The binder covers a surface made mostly of loops on a DUF5615 domain-containing protein from the PVC group. It is a polar patch, with acidic and basic side chains set among small residues and exposed backbone. The binder is a helical minibinder of 71 residues that reaches this patch with its first and third helices.

Target sequence: MKKVLIDECLPRRLIRDLHHYHVSTVPQRGWAGKKDSELLELASAEFDVFVTLDSNLAFQQNVSLLSLGIVVMHVKSSRYESLQPLIPSLVSTIENSVPGTVSDIG

Starting binder sequence: MSDLERLKIAADRLYDLVVILKGDPKKEEEFQEFVRLYKEAVELAKAFPEWDEDIEYFRRMLKVIKRKRAQ

Predicted starting complex, target first:
Amino acid sequence: MKKVLIDECLPRRLIRDLHHYHVSTVPQRGWAGKKDSELLELASAEFDVFVTLDSNLAFQQNVSLLSLGIVVMHVKSSRYESLQPLIPSLVSTIENSVPGTVSDIG
Amino acid sequence: MSDLERLKIAADRLYDLVVILKGDPKKEEEFQEFVRLYKEAVELAKAFPEWDEDIEYFRRMLKVIKRKRAQ
């Protein structure tokens, strides 16, 4: 069962849609506000997948060296209702995620 | 236009700005727009407690964006 970390920019409601996984949020772990490099290092130690809205993360970090797969949700709005149509793609992408890769949905 | 309608418009734009600023937190005009709309939304939402979770979300996002701008 994959362990999924949800970035702080994502609405908490999203957790309910990922009930098949072990899901934590960045704030729940006490990691809110950490630098991207520090956050990804911490996440790689405990999680299989990191879900974010930050489309620039892969360009700023060397993801290929991480034990973590990154899923970037491409939306115009961070409102839950804007994320809702992407949830089936999100679940499929989490299931098929590979360490050190960036997957883009939306 | 009613206060609720003004709040909805401000919040819609704030949700859009979260995405823009998370991807590029150093965009100055968009950051200043976020701050202005956040302050407006906080004031308008005093009359509409069902919006408290949205306001808390925007408050958290403002902190995140500020931190990323400082990096």
């Amino acid at each position: 069962m994959k362990k999924v970390l949800i970035d702080e920019c994502l609405p908490r409601r999203l957790i309910r849609d990922l009930h098949h996984y072990h899901v934590s949020t960045v704030p729940q772990r006490g990691w809110a506000g950490k630098k991207d490099s520090e956050l990804l290092e911490l996440a790689s130690a405990e999680f299989d997948v990191f879900v974010t809205l930050d489309s620039n993360l892969a360009f700023q970090q060397n993801v290929s060296l991480l034990s973590l797969g990154i899923v970037v949700m491409h939306v115009k709005s961070s409102r839950y209702e804007s994320l809702q149509p992407l949830i089936p793609s999100l679940v499929s992408t989490i299931e098929n995620s590979v360490p050190g890769t960036v997957s883009d949905i939306g | 236009m009613s206060d609720l309608e003004r709040l909805k418009i401000a919040a819609d734009r704030l949700y859009d700005l979260v995405v823009i600023l998370k991807g590029d937190p150093k965009k100055e005009e968009e950051f200043q727009e976020f701050v202005r709309l956040y302050k407006e939304a906080v004031e308008l939402a005093k009359a509409f407690p069902e919006w408290d979770e949205d306001i808390e979300y925007f408050r958290r996002m403002l902190k995140v964006i500020k931190r990323k701008r400082a990096q």

Binder helix 1 lies along the target loop from K76 to R79 and extends to target D54 and N56. Helix 3 crosses target E8 and C9 and ends near the target stretch from G33 to D36. All structures and outcomes here come from computation, and none has been measured. Each trial makes substitutions in the working design, the best binder so far, and is compared with it.

## Trial 1: W51Y

Q: Binder W51, in helix 3, has no stable contact with the target. What does W51Y do?

A: The design ranks about the same, and the substitution is not kept. Tyrosine makes no lasting contact either, so this exchange of aromatic rings probably matters little to the interface.

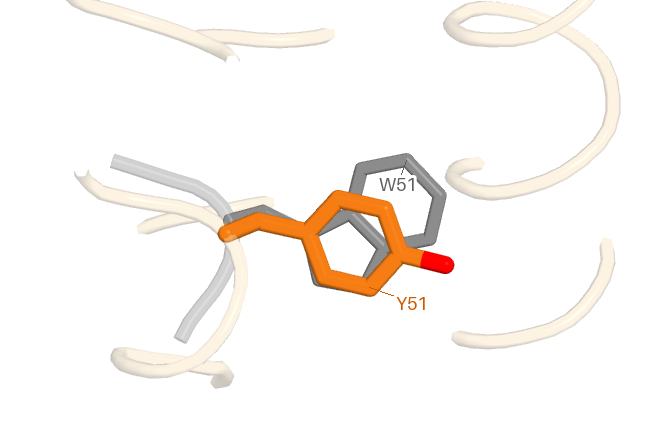
W51Y, with no target residue near enough to draw; close-ups show the old side chain in gray, the new one in orange and target residues in blue. Dashes in these pictures mark polar contacts in a single prediction; some don't hold up in repeat predictions, and the text doesn't count them.

## Trial 2: Y57V+K68N

Q: In helix 3, binder Y57 rests on target C9 and hydrogen bonds to its backbone and to target S78. Binder K68 forms a salt bridge with target D36. How does Y57V+K68N fare?

A: It ranks far worse. The model cannot place the binder reliably, so there are no new contacts to read. Valine lacks tyrosine's reach and hydroxyl, and asparagine lacks lysine's charge; either loss could be responsible.

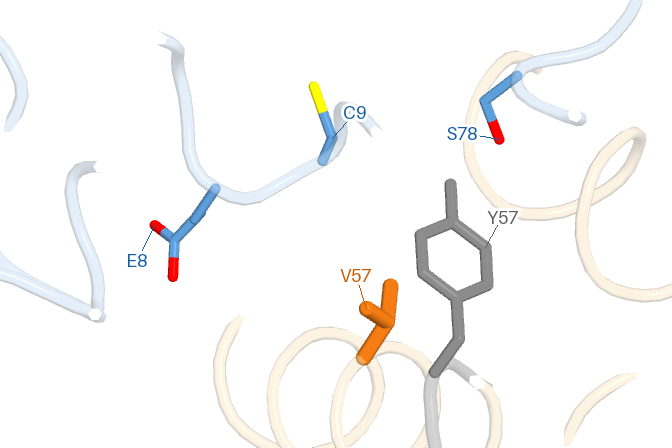
Y57V beside target E8, C9 and S78.

## Trial 3: Y57R

Q: Binder Y57 links target C9 and S78, which lie on separate loops. What follows from Y57R alone?

A: The substitution is expected to reduce affinity greatly. Arginine still hydrogen bonds to the target C9 backbone, but it leans on P11 and loses both the C9 packing and the bond to S78. A rigid ring with a polar tip seems to join these loops better than a flexible chain does.

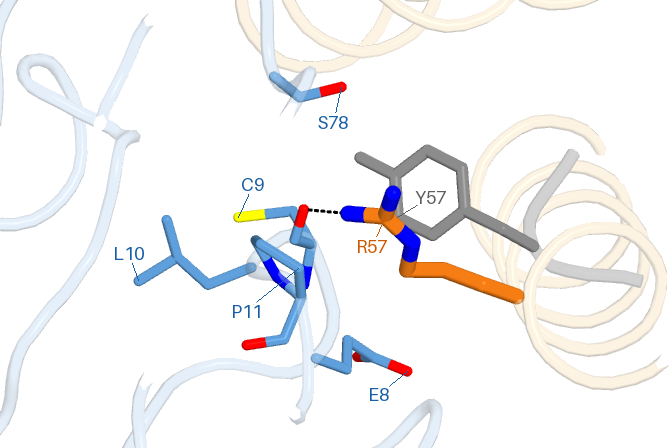
Y57R with target E8, C9, L10, P11 and S78.

## Trial 4: V18L

Q: Binder V18, in helix 1, sits against target S78. What is the effect of V18L?

A: The design ranks far worse, and no dependable bound structure emerges. Leucine is only one carbon larger but reaches farther from the helix, so crowding against the target loop is a plausible cause.

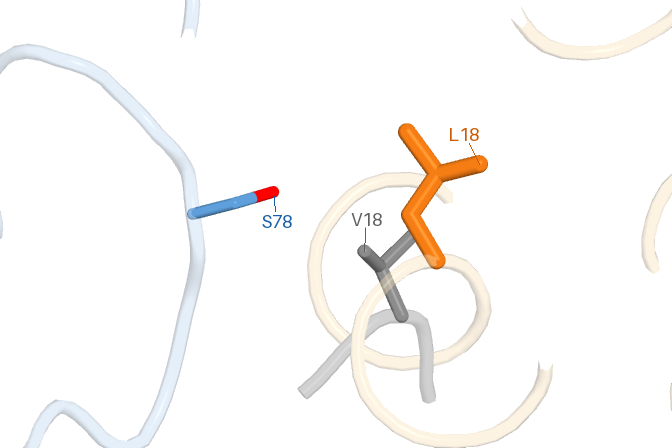
V18L next to target S78.

## Trial 5: Y15P+D16S

Q: In helix 1, binder Y15 lies against target S78 and R79 and hydrogen bonds to S78 through its backbone. Binder D16 pairs with target K76. How does Y15P+D16S compare?

A: A large reduction in affinity is expected. Proline retains the same kinds of contact, while serine trades the salt bridge for a hydrogen bond to the target K76 backbone. Helix strain from proline, loss of the aromatic ring or loss of the charge pair could each contribute.

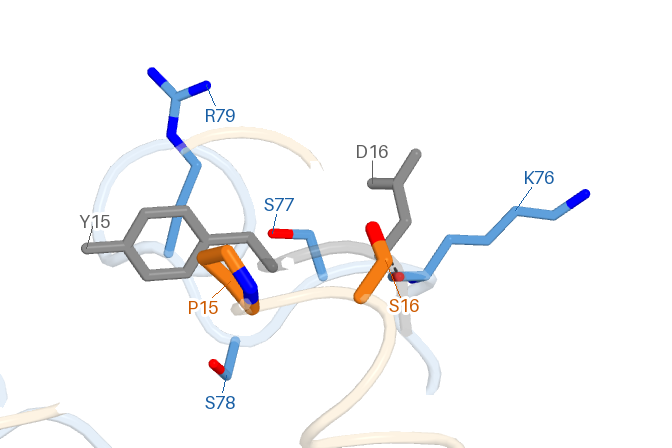
Y15P+D16S along target K76, S77, S78 and R79.

## Trial 6: R67M

Q: Binder R67, late in helix 3, packs against target G33. What does R67M do?

A: It is expected to enhance affinity, and it enters the working design. Methionine packs against the same glycine. Target K34 and K35 lie close by, so a likely benefit is removing a positive charge while keeping a long side chain against the loop.

In the updated model, binder K68 also touches target G33 and bonds to the K34 backbone. Binder Q71 bonds to the target G33 backbone, and binder K22 pairs with target E8 as well as D7.

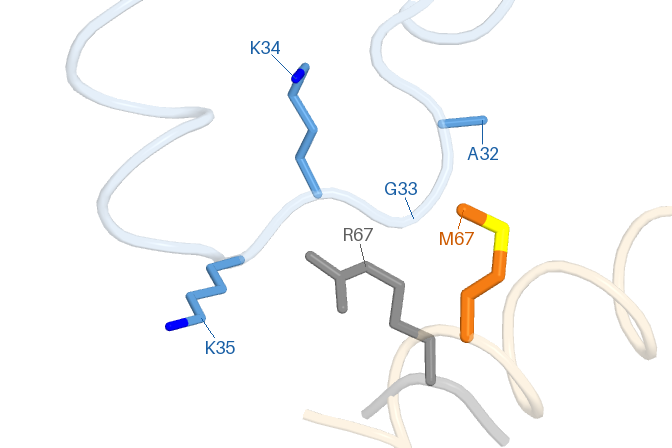
R67M beside target A32, G33, K34 and K35.

## Trial 7: M61L+K68E

Q: Binder M61, in helix 3, covers target E8 and C9, while binder K68 contacts target G33, K34 and D36. Where does M61L+K68E rank?

A: It ranks worse. Leucine keeps only the C9 contact, and glutamate gives up the lysine's contacts and sits near the similarly charged target E8. Binder K22 also loses target D7 and D54. Charge reversal beside acidic residues is the likelier cause, though this trial cannot separate the substitutions.

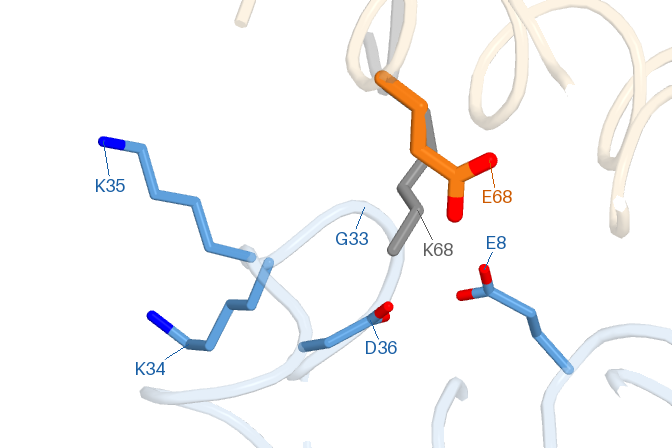
K68E with target E8 and the stretch from G33 to D36.

## Trial 8: K68I

Q: Binder K68 reaches both the target K34 backbone and the D36 carboxylate. What happens with K68I?

A: Affinity is expected to be reduced. Isoleucine only grazes target E8 and G33, and it can supply neither the hydrogen bond nor the salt bridge. Since an uncharged replacement also does worse, the lysine's own polar contacts appear to be valuable.

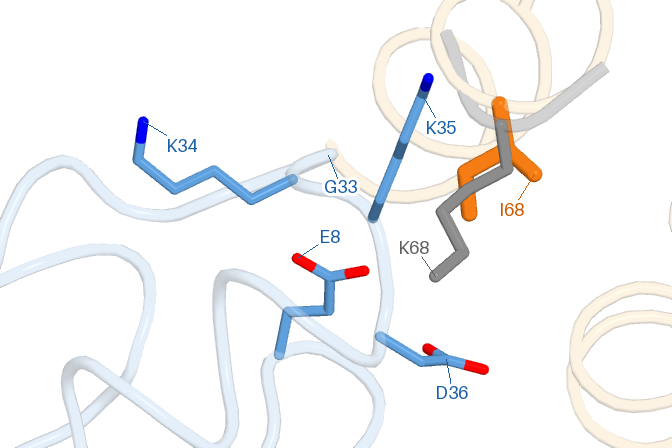
K68I near target E8, G33, K34, K35 and D36.

## Trial 9: M61F

Q: Binder M61 lies over target E8 and C9. How does M61F fare?

A: The ranking is essentially unchanged, and methionine stays. Phenylalanine merely brushes target C9, which suggests that close packing at this position contributes little.

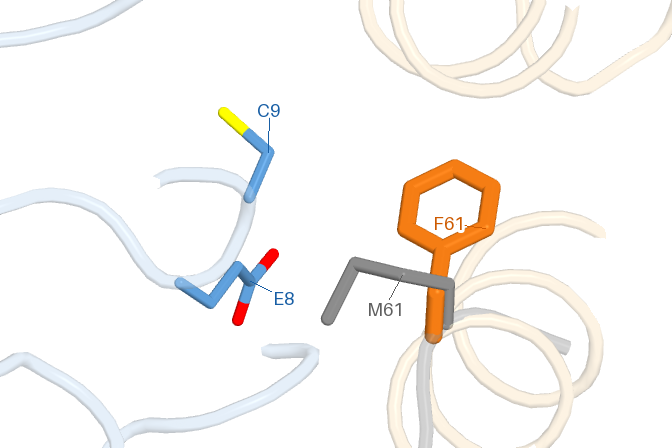
M61F beside target E8 and C9.

## Trial 10: K68P

Q: Binder K68 meets target G33, K34 and D36 from the end of helix 3. What is the result of K68P?

A: The design ranks far worse. Proline makes no stable target contact, and the binder shifts: its R69 takes over target D36, while its K22 loses target D7, E8 and D54. Proline probably distorts the helix in addition to removing the charge, with effects across the interface.

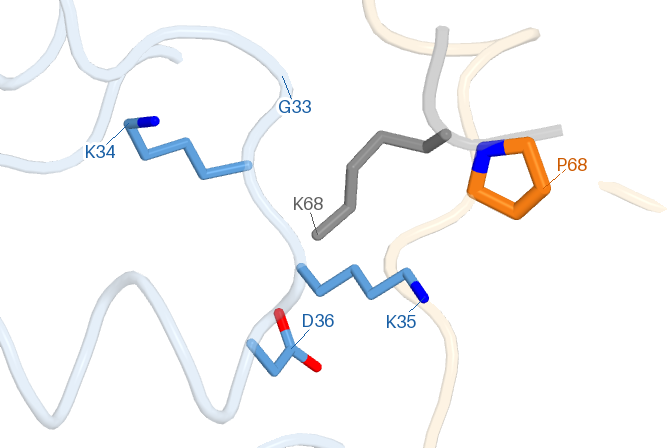
K68P with target G33, K34, K35 and D36.

## Trial 11: V19I+K22H

Q: In helix 1, binder V19 nestles against target K76, S77 and S78. Binder K22 forms salt bridges with target D7 and E8 and lies against C9 and D54. What does V19I+K22H do?

A: The pair is expected to reduce affinity. Isoleucine only skims target L53 and S78, and histidine contacts E8 and C9 without forming salt bridges. Binder Y15 loses its bonds to target S78, and binder D16 its pairing with target K76. Despite some new contacts from helix 3, helix 1 seems to sit less well, and either substitution could be the cause.

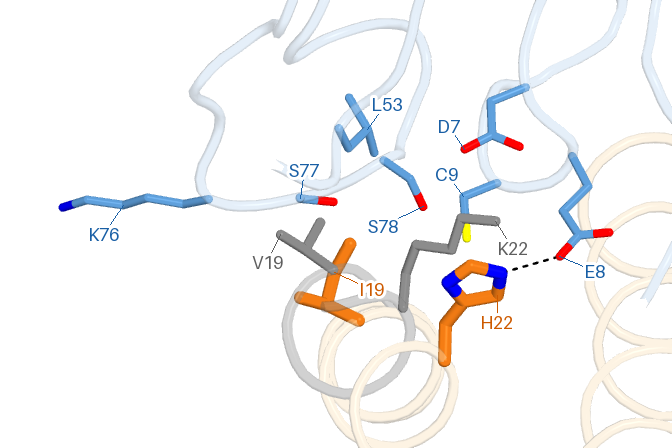
V19I+K22H among target D7, E8, C9, L53 and K76 to S78.

## Trial 12: A11L+R60Q

Q: Binder A11, in helix 1, lightly touches target R79. Binder R60, in helix 3, has only slight contact with target E8 in this model. How does A11L+R60Q compare?

A: Little change in affinity is expected, and neither is kept. Leucine remains at the fringe of target R79, glutamine has no lasting contact, and binder M61 slips off target E8. Both positions look peripheral, although opposing effects could cancel.

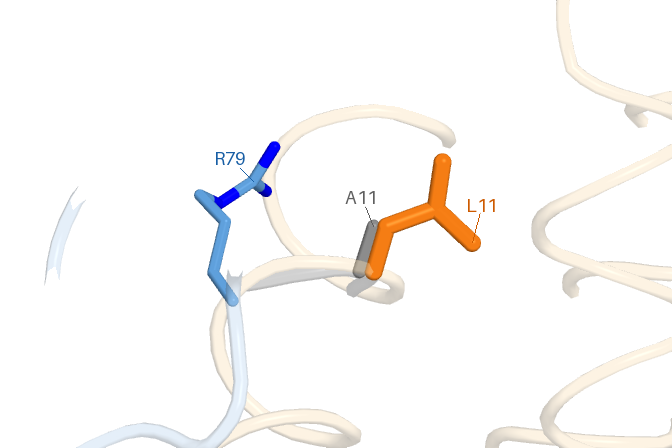
A11L next to target R79.

## Trial 13: Y57H+V64I

Q: Binder Y57 spans target C9 and S78, and binder V64, farther along helix 3, rests on target E8. Where does Y57H+V64I rank?

A: It ranks worse. Histidine only brushes target E8, C9 and L10 and makes none of tyrosine's hydrogen bonds. Isoleucine keeps E8 and adds target A32. The lost contacts point to the shorter ring at position 57, in line with the arginine result.

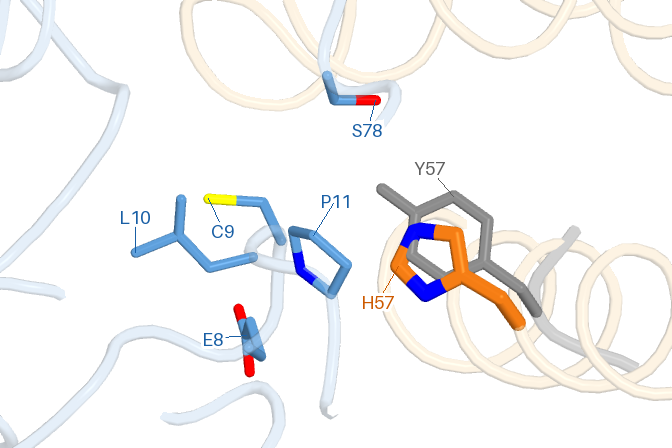
Y57H with target E8, C9, L10, P11 and S78.

## Trial 14: V64I

Q: Binder V64 packs against target E8. What does V64I do by itself?

A: It ranks about level with the working design, which retains valine. Isoleucine again reaches target A32, with no evident gain. This makes Y57H the probable source of the preceding loss.

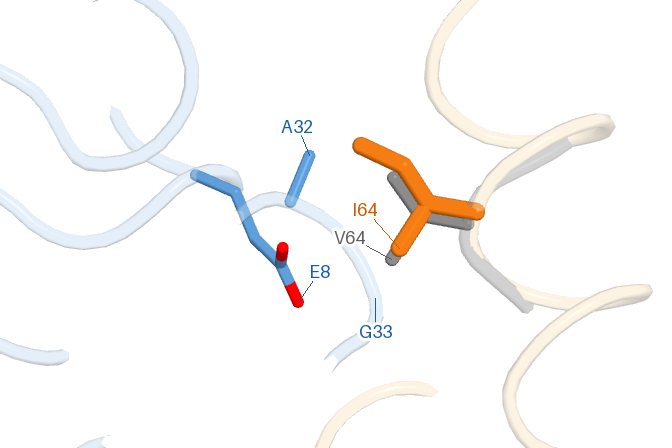
V64I beside target E8, A32 and G33.

## Trial 15: V19W+M67R

Q: Binder V19 fits against the target loop from K76 to S78, and binder M67 lies on target G33. What follows from V19W+M67R?

A: The design ranks far worse, with no trustworthy placement of the binder. Restoring arginine undoes an earlier gain, but the starting design docks with that residue. The bulk of tryptophan against the loop is therefore the stronger suspect.

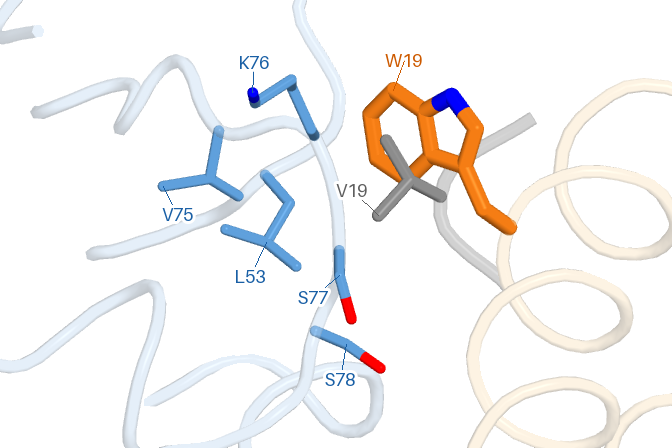
V19W with target L53 and V75 to S78.

## Trial 16: V64R+Q71H

Q: Binder V64 rests on target E8. Binder Q71, the terminal residue beyond helix 3, bonds to the target G33 backbone and touches K35. How does V64R+Q71H fare?

A: It is expected to reduce affinity sharply. Arginine forms salt bridges with target D7 and E8, while histidine has no steady contact. Binder K22 loses its pairing with target E8, binder D16 its pairing with target K76, and binder K68 its bond to target K34. These losses may outweigh the new charge pairs, but neither substitution can be singled out.

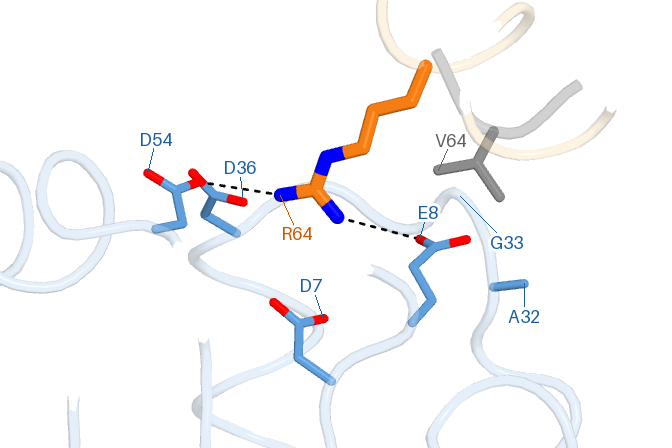
V64R among target D7, E8, A32, G33, D36 and D54.

## Trial 17: K22L+V64R

Q: Binder K22 pairs with target D7 and E8 and touches C9 and D54, while binder V64 packs against E8. What is the effect of K22L+V64R?

A: Expected affinity is about the same, and the pair is not adopted. Leucine keeps the packing on target C9 and D54, and its backbone bonds to N56. Arginine pairs with target D7, E8 and D54; binder R60 and K68 also gain salt bridges, while some other polar contacts lapse.

Arginine seems to take over the lysine's role. The acidic cluster may accommodate a positive charge from either position more readily than from both, though Q71H clouds the comparison with the previous trial.

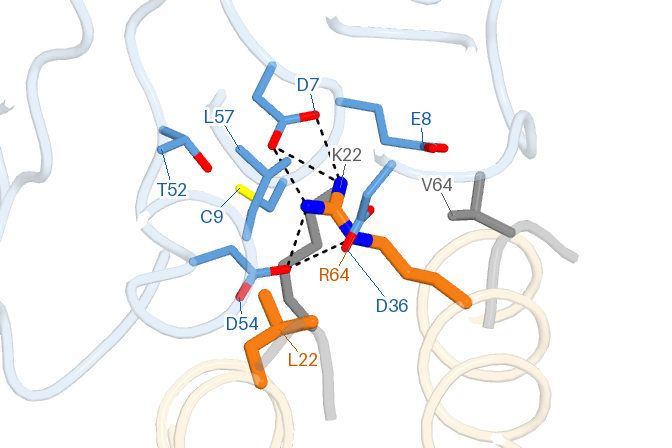
K22L+V64R around target D7, E8, C9, D36 and D54.

## Trial 18: D16E+G23E

Q: Binder D16 touches target K76 and forms a salt bridge with it. Binder G23, at the end of helix 1, bonds to target N56 through its backbone. What does D16E+G23E do?

A: The pair is expected to enhance affinity, and both substitutions join the working design. Binder E16 lies against target K76 and S77 without the salt bridge. Binder E23 keeps the N56 bond, packs against target D54 and hydrogen bonds to both the backbone and side chain of S55. Those additions plausibly outweigh its proximity to the negative charge of D54, and glutamate also favors a helix more than either old residue. Neither substitution is tested alone, so the credit belongs to the pair.

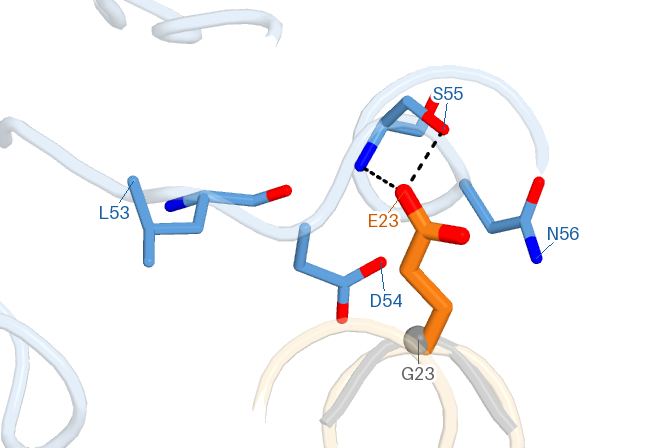
G23E beside target L53, D54, S55 and N56.

## Trial 19: D12G

Q: Binder D12, in helix 1, forms a salt bridge with target R79. How does D12G compare?

A: The ranking scarcely moves, and aspartate stays. Glycine has only marginal contact with target R79. A salt bridge at the edge of an interface may add little because water competes for both charges.

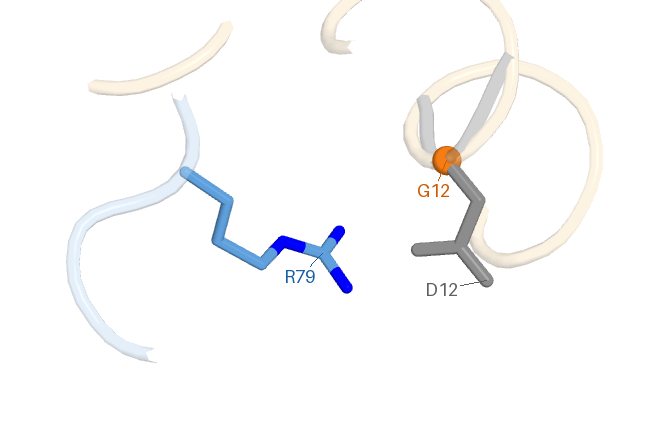
D12G next to target R79.

## What the target favors

The best design carries D16E+G23E+R67M. It ranks far better than the starting binder, and its interface is predicted with confidence.

Final binder sequence: MSDLERLKIAADRLYELVVILKEDPKKEEEFQEFVRLYKEAVELAKAFPEWDEDIEYFRRMLKVIKMKRAQ

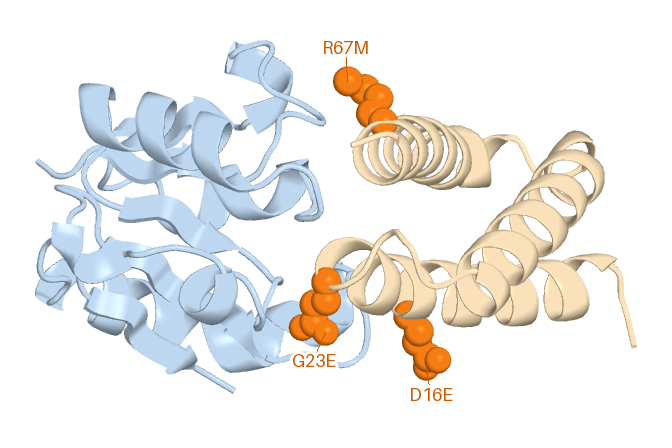
The whole final complex, with the target in pale blue, the binder in pale orange and side chains that differ from the start as orange spheres.

On binder helix 1, the predictions favor compact valines at 18 and 19 against the target loop around S78, with Y15 alongside. Leucine at 18 fares badly, as do designs with larger residues at 19, though those carry a second substitution. Glutamates at 16 and 23 are favored together, with E23 bonding to target S55. The acidic target residues D7 and E8 appear to suit a positive partner, either binder K22 or an arginine at 64 when position 22 is leucine.

On helix 3, the predictions favor tyrosine at 57 to link target C9 and S78, methionine over arginine at 67 beside target G33, and lysine at 68 for target K34 and D36. Binder positions 11, 12, 51, 60 and 61 tolerate at least one alternative, as does 64 with isoleucine. The modelled outcomes argue against proline in the contacting helices, extra bulk against the S78 loop, and replacing Y57 or K68 with residues that cannot reproduce their polar contacts.